Biochemist: The target is the putative HNH nuclease YajD from Weissella, with this sequence: MVDRQYDHKRKADTERAERNAFYRKPVWRQTRQAVMERDDGLCQYCELVGTTSPADMVDHIVPREIAPELSLDMNNLAAACNIHHNMKTKWEQSYYGTGQRNKINSDAVRVRDYHLLDFVFKTAEN

The starting design is a minibinder of 66 residues: SNENKKLAEELKAIAEEGKKKAMPKILAIAQEIEDEELLKIVRQIASGVHMQDKSKVEEYLKKLAQ

Computed backbone of the complex, before any changes:
């Protein structure tokens, strides 16, 4: 009993620590800064749907769970506000099956071009 | 154009498969489209399938087939 529950908790903590470790690496901080400069500090998903807002973070267009090899590829990165990032994350969980308790959808093609995802960021009026 | 009418027939059949099966196929097709005006129409079809808005899907399929 204890060993099985302890092993699951340790695995989850280790996976969270590994995700956090990536974002602390100097190469990630340098890449994030380069993307923010490229995108003028503005949310690219807002721009796609005709609004303007500052970015809060840099998003992986194809999420790291799907394409870890693209984690530092600037063509897979976009400056994003938290609101649109959260909307995209919700769509990704349904489309790719990402998220800790979801099953990866093997039929999902990688969408490298975020301009194809305007429907994710629009309200019903857009 | 004749190519656009064939694409519209293909996308109509794909949309009838239901959102979960259709979305990967529509997005795969969209990634191969270079014509910006054609791509705008296909993105609206994808949006309609995502939102499960049958009238929007039908509207843009008709636009595509013109």
């Amino acid at each position: 009993m204890v060993d099985r529950q302890y092993d699951h908790k340790r695995k989850a903590d280790t996976e969270r620590a590994e995700r956090n470790a990536f974002y602390r690496k100097p190469v990630w901080r340098q890449t994030r800064q380069a993307v923010m400069e490229r995108d003028d500090g503005l949310c690219q998903y807002c721009e796609l749907v005709g609004t303007t807002s500052p970015a809060d973070m840099v998003d992986h267009i194809v999420p790291r769970e799907i394409a870890p090899e693209l984690s530092l590829d600037m063509n897979n990165l976009a400056a994003a506000c938290n609101i649109h990032h959260n909307m995209k994350t919700k769509w990704e969980q349904s489309y790719y099956g990402t998220g800790q308790r979801n099953k990866i959808n093997s039929d999902a093609v990688r969408v490298r071009d975020y301009h194809l995802l305007d429907f994710v960021f629009k309200t019903a009026e857009n | 154009s004749n190519e656009n009418k064939k694409l519209a027939e293909e996308l109509k059949a794909i949309a009838e498969e239901g959102k979960k099966k259709a979305m990967p196929k529509i997005l795969a097709i969209a990634q191969e489209i270079e014509d910006e005006e054609l791509l705008k129409i296909v993105r609206q079809i994808a949006s309609g399938v995502h939102m499960q808005d049958k009238s929007k899907v039908e509207e843009y399929l008709k636009k595509l087939a013109q």

Where do the two meet?

Structural biologist: The binder's second and third helices lie against a largely hydrophobic patch, which includes the target's helical residues Y95, L116 and F119 and a loop running from D107 to D113. Every structure and binding effect here is computed, and none is measured.

Biochemist: With the starting design as the baseline, what happens to affinity when L27→Q is introduced into the binder?

Structural biologist: Predicted affinity falls sharply. L27, on helix 2, rests against the target's Y95 and V111, and with glutamine there the binder cannot be placed reliably. A polar amide probably loses its surrounding water in that spot without finding hydrogen bonds to compensate.

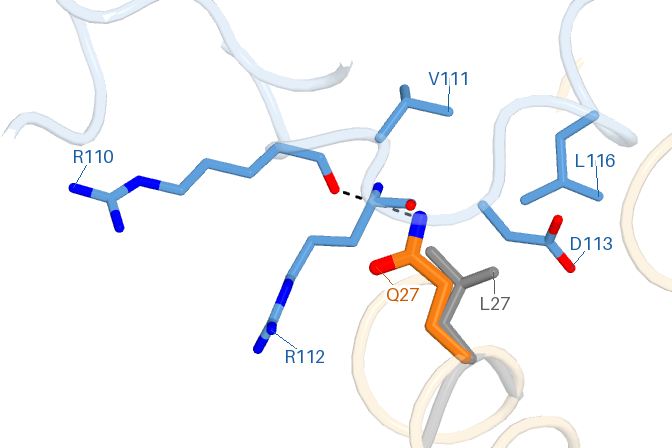
L27→Q near target residues R110 to D113 and L116, with the old binder overlaid on the new pose, the old side chain gray, the new one orange and target residues blue. Each close-up shows one of several predicted models, with close polar atoms joined by dashes; the text goes by what most predictions agree on, which may be fewer bonds.

Biochemist: Is L39→A an upgrade?

Structural biologist: No, it is modelled as a large downgrade. L39, on helix 3, touches the target's L116, and the alanine variant has no dependable docking position. Shortening the side chain removes hydrophobic surface, which may support the binder's own helices as well as the interface.

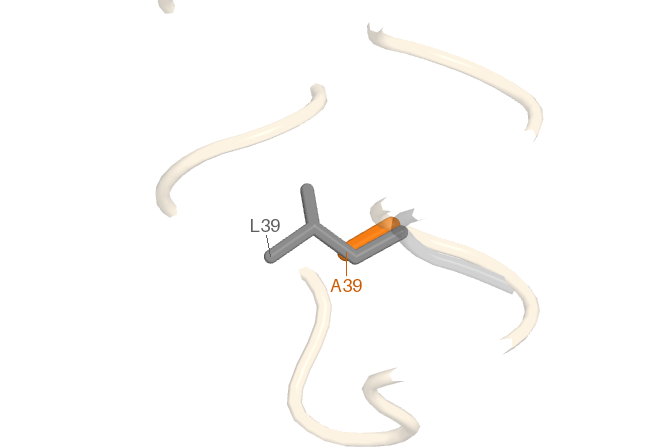
L39→A, with the old binder overlaid on the new pose and no target residue near enough to draw.

Biochemist: Is it true that L27→F would leave binding unaffected?

Structural biologist: No, predicted binding rises greatly, and this variant becomes the baseline. Leucine reaches the target's Y95 and V111, while phenylalanine also reaches W91, L116, L117 and F119. The larger ring seems to fill a pocket lined with aromatic and aliphatic side chains.

Other binder residues adjust. P24 picks up the target's V109, Q31 adds a hydrogen bond to the backbone of D113, and R43 moves its salt bridge from D118 to D113. Meanwhile, M23 leaves the target's Y95 and L39 leaves L116.

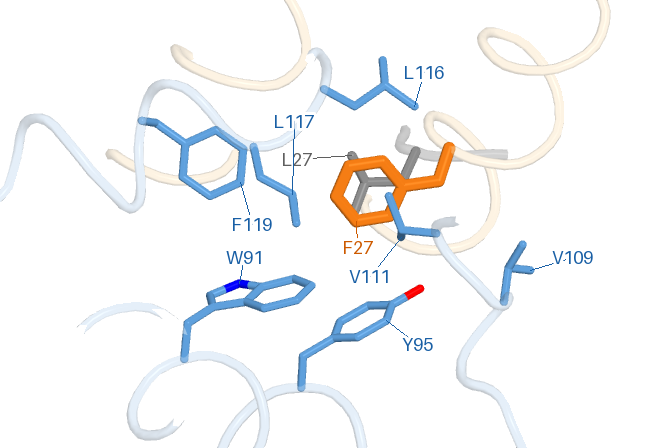
L27→F among target residues W91, Y95, V111, L116, L117 and F119.

Biochemist: What happens to affinity with S47→V?

Structural biologist: It is predicted to drop steeply. S47, on helix 3, sits against the target's F119, and valine leaves the binder's placement uncertain. Valine branches right beside the backbone, so it may crowd this spot or strain the helix despite being more hydrophobic.

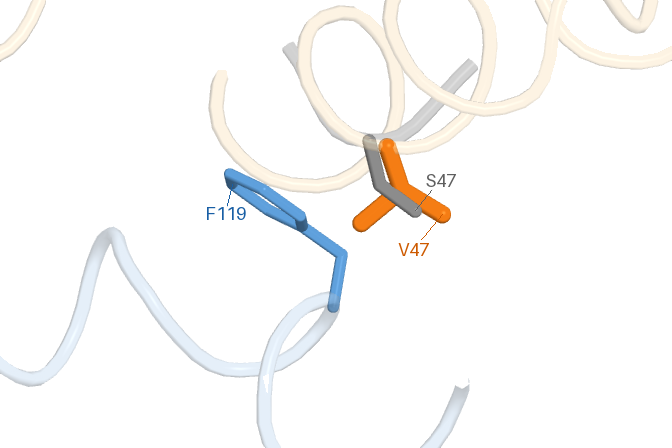
S47→V beside the target's F119.

Biochemist: Would Q31→A be an upgrade?

Structural biologist: No, a major downgrade in the predictions. From helix 2, Q31 hydrogen-bonds to the target's backbone at R110, R112 and D113 and leans on L116. Alanine keeps none of this, and the binder's F27 trades the target's L117 for V109. The glutamine probably fastens the loop beside the pocket.

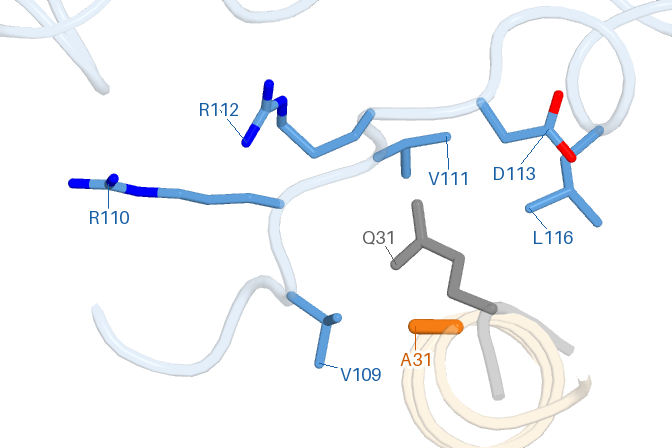
Q31→A beside the target's V109 to D113 and L116.

Biochemist: Would H50→Y leave binding unaffected?

Structural biologist: No, computed binding rises, and the change joins the baseline. On helix 3, histidine contacts only the target's F119, whereas tyrosine spans F119 and W91. The binder's M51 also comes against F119. The longer aromatic side chain plausibly covers more of the target's aromatic surface.

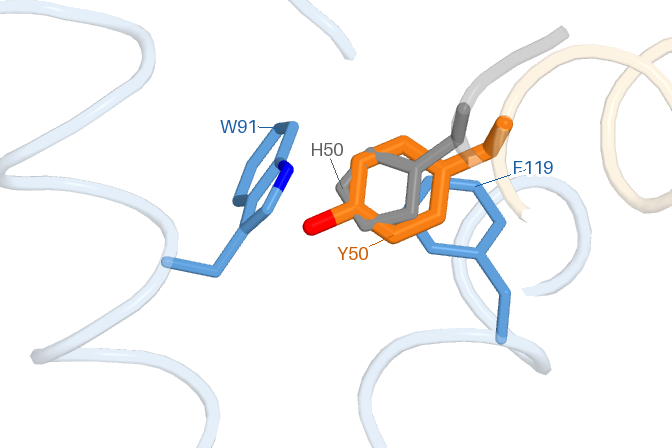
H50→Y with target residues W91 and F119.

Biochemist: How does affinity respond to A46→I?

Structural biologist: Modelled affinity rises, so I46 is carried forward with F27 and Y50. Alanine at this helix 3 position has no lasting contact with the target, but isoleucine reaches its F119. The binder's M51 loses that same partner, and R43 gives up both its salt bridge to the target's D113 and its contact with L116. The new hydrophobic packing apparently outweighs those losses.

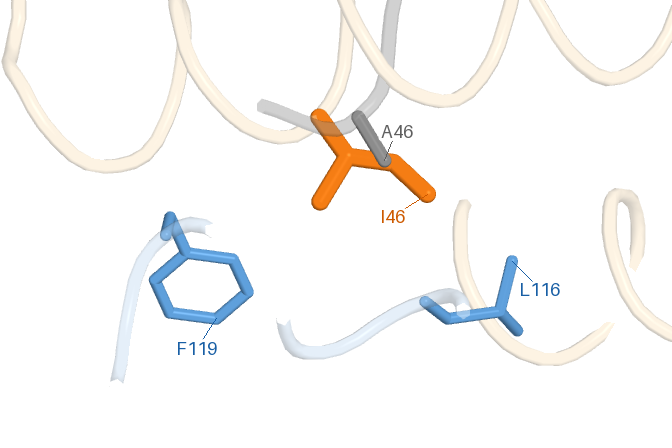
A46→I with target residues L116 and F119.

Biochemist: Is F27→I an upgrade?

Structural biologist: No, it is predicted to be a severe downgrade. Isoleucine retains the target's Y95 and V111 but loses W91, L116, L117 and F119, leaving the same partners that leucine has. Hydrophobic character seems insufficient without the ring's reach.

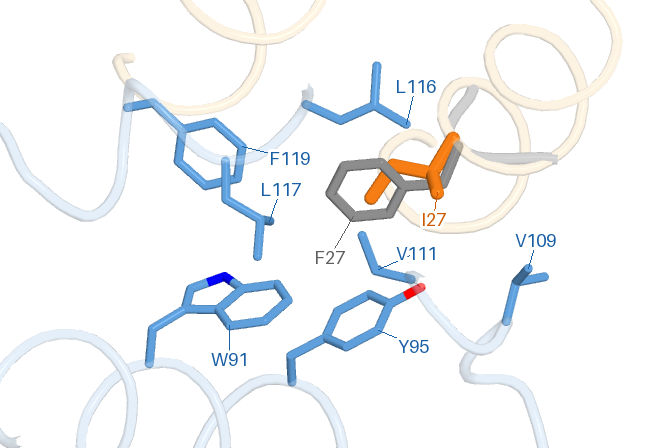
F27→I among target residues W91, Y95, V111, L116, L117 and F119.

Biochemist: Is it true that going back with Y50→H would leave binding unaffected?

Structural biologist: Yes, predicted binding is essentially unaffected, and the baseline keeps Y50. Histidine holds the target's F119 and loses W91. Elsewhere, the binder's P24 gains the target's A108, and R43 shifts from H115 to L116. Tyrosine's earlier advantage doesn't show here, perhaps because I46 now helps cover F119, though the contacts don't settle that.

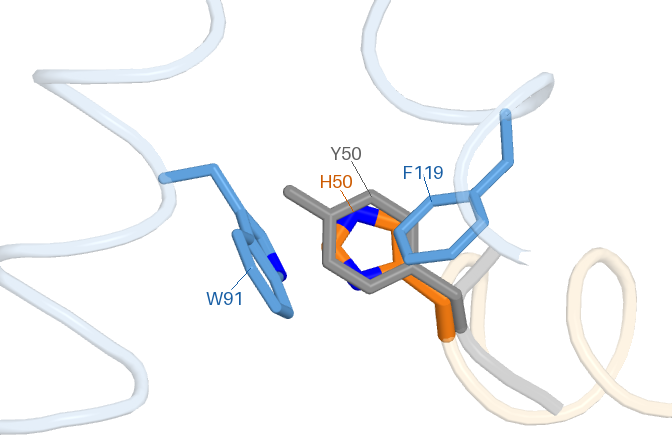
Y50→H with target residues W91 and F119.

Biochemist: What happens to affinity when R43→E is introduced?

Structural biologist: Computed affinity falls a long way. R43, on helix 3, lies against the target's H115, while glutamate only grazes H115 and L116. The baseline has no salt bridge here to lose, so the likelier causes are poorer packing and a negative charge near the target's acidic D113 and D118.

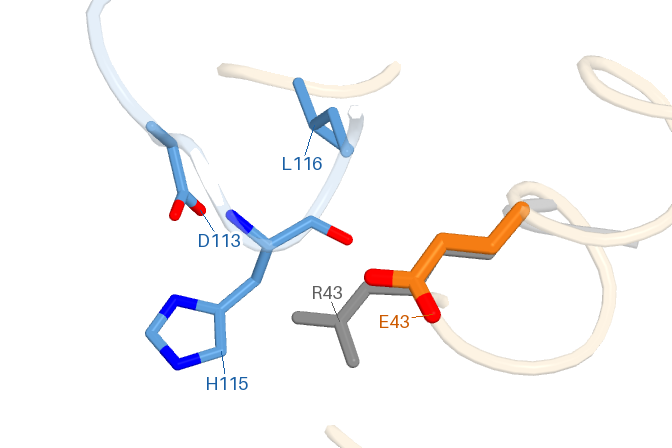
R43→E with target residues D113, H115 and L116.

Biochemist: Does F27→M count as an upgrade?

Structural biologist: No, it is a predicted downgrade. Methionine keeps the target's V111, L116 and F119 but misses W91, Y95 and L117. The binder's R43 leaves the target's H115 for L116 and a salt bridge with D118, and P24 gains A108. Those contacts and methionine's flexible reach may explain why it costs less than isoleucine.

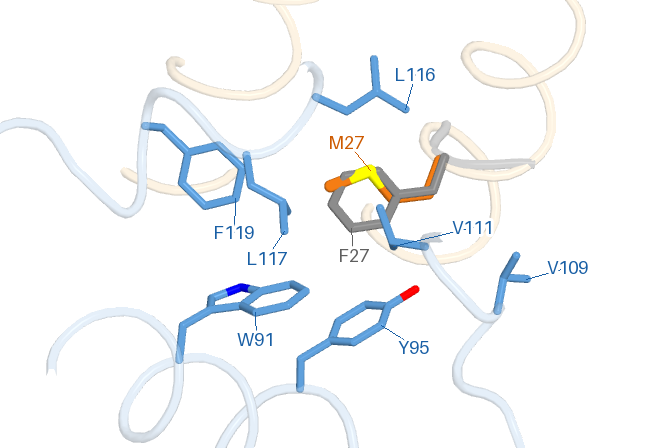
F27→M among target residues W91, Y95, V111, L116, L117 and F119.

Biochemist: Would binding stay the same with P24→L?

Structural biologist: No, it is expected to drop. P24, on helix 2, nestles against the target's Y95 and V109. Leucine keeps Y95 but exchanges V109 for D107 and A108, while the binder's R43 gains the target's L116. Compact proline may fit the loop better, although the contacts alone give no clear reason.

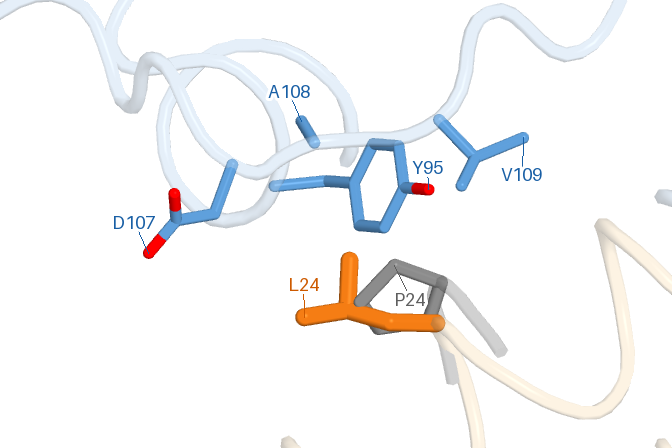
P24→L with target residues Y95, D107, A108 and V109.

Biochemist: What does S47→D do to affinity?

Structural biologist: Predicted affinity holds steady, and S47 stays in the baseline. Serine now only brushes the target's F119, and aspartate makes fuller contact. The binder's R43 gains the target's L116, but the binder's K56 comes near the like-charged K122 on the target, so the effects may cancel. Tolerance of aspartate fits the idea that valine's trouble is its shape, though the two are judged against different baselines.

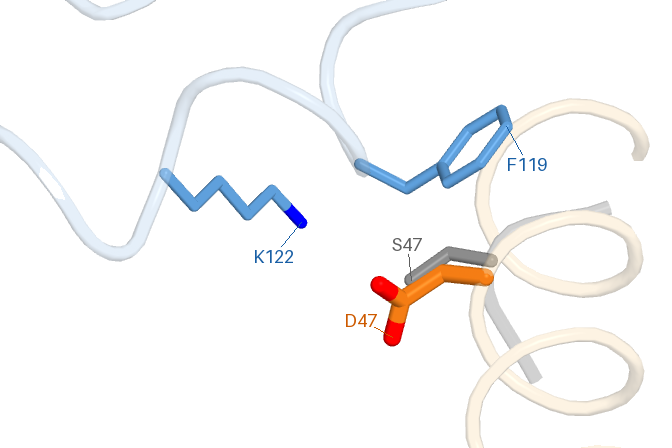
S47→D with target residues F119 and K122.

Biochemist: Is F27→Y an upgrade?

Structural biologist: No, it is modelled as a large downgrade. Tyrosine touches the same target residues as phenylalanine, and the only contact lost is between the binder's M23 and the target's F119. That hardly explains so large an effect. My inference is that the added hydroxyl is buried without a good hydrogen-bond partner, or crowds the pocket.

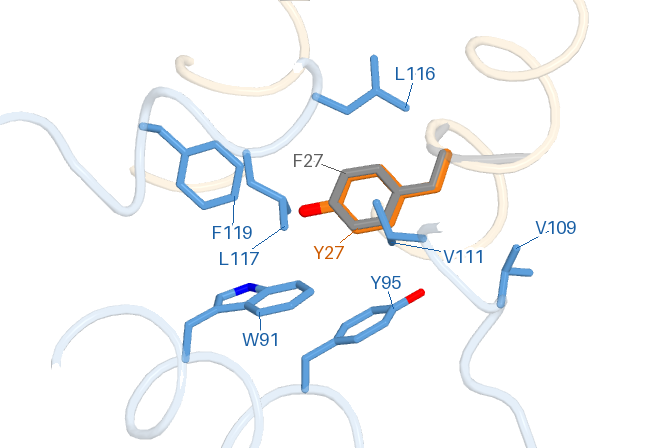
F27→Y among target residues W91, Y95, V111, L116, L117 and F119.

Biochemist: Is it true that Q31→D would leave binding unaffected?

Structural biologist: No, computed binding drops heavily. The hydrogen bonds to the target's R110, R112 and D113 disappear, as does the contact with L116, although the binder's R43 picks up that leucine. Aspartate is shorter than glutamine, and its charged side chain cannot donate hydrogen bonds to backbone carbonyls. Together with the alanine variant, this suggests that both length and the amide matter.

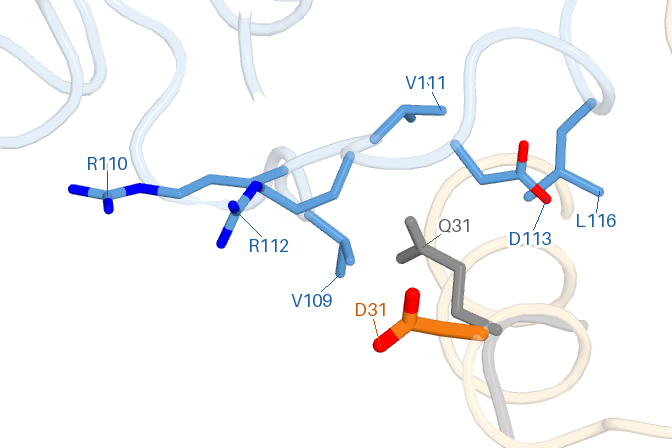
Q31→D beside the target's V109 to D113 and L116.

Biochemist: What happens to affinity with F27→A?

Structural biologist: It falls steeply in the predictions. Where phenylalanine spans the target's pocket from W91 to F119, alanine yields no trustworthy bound arrangement. A lone methyl group would presumably leave the centre of the interface hollow.

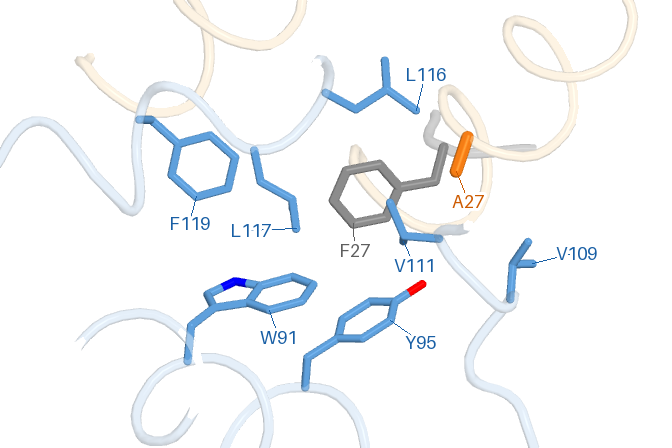
F27→A with target residues W91, Y95, V111, L116, L117 and F119.

Biochemist: Would F27→K be an upgrade?

Structural biologist: No, a severe downgrade is predicted. Lysine replaces the ring that fills the target's pocket, and the binder's position becomes too uncertain to read contacts from. Burying a charged amino group among those hydrophobic side chains is probably too costly.

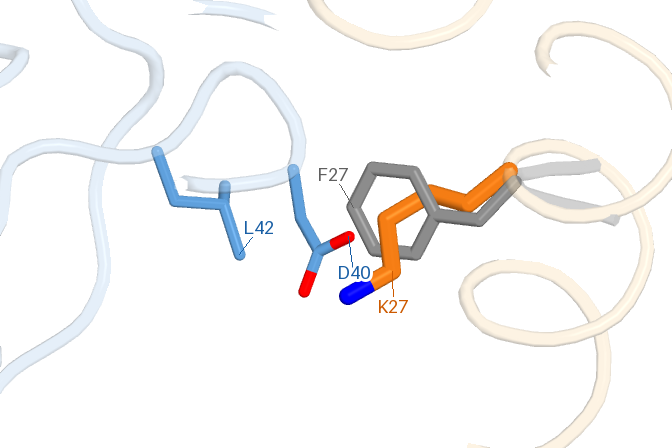
F27→K with the target's D40 and L42, the old binder overlaid on the new pose.

Biochemist: Would K20→H leave binding unaffected?

Structural biologist: Yes, modelled binding is essentially the same, and the baseline keeps K20. Neither side chain at this helix 2 position makes a persistent contact with the target, which probably explains the tolerance. The binder's P24 gains the target's A108 without evident benefit.

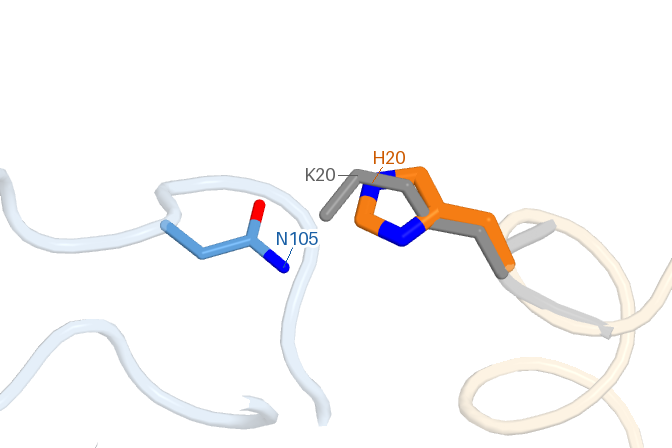
K20→H with the target's N105.

Biochemist: Which design comes out best overall?

Structural biologist: The one carrying L27→F/A46→I/H50→Y. It is predicted to bind far better than the starting design, and its interface is modelled with confidence. Its sequence is: SNENKKLAEELKAIAEEGKKKAMPKIFAIAQEIEDEELLKIVRQIISGVYMQDKSKVEEYLKKLAQ

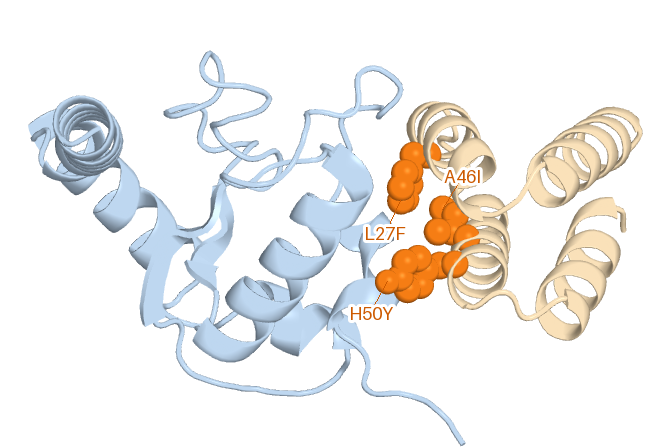
The whole final complex, with the target pale blue, the binder pale orange and the side chains that differ from the start as orange spheres.

Biochemist: So what does this target want from a binder?

Structural biologist: The predictions favor two anchors on helix 2. One is phenylalanine at 27, filling the pocket formed by the target's W91, Y95, V111, L116, L117 and F119. The other is glutamine at 31, hydrogen-bonding to the backbone of the target's loop. Around them, the binder's M23, P24, A28 and A30 supply nonpolar packing, with proline preferred to leucine at 24.

On helix 3, they favor isoleucine at 46 against the target's F119, arginine at 43 beside the target's H115, and a ring at 50, where histidine does about as well as tyrosine once I46 is present. Leucine at 39 also looks worth keeping, possibly for the binder's own fold. Histidine at 20 and aspartate at 47 are tolerated without predicted gain.

They disfavor small, aliphatic, polar or charged replacements for F27, and even tyrosine's extra hydroxyl. They also argue against alanine or aspartate at 31, a negative charge at 43, and valine at 47.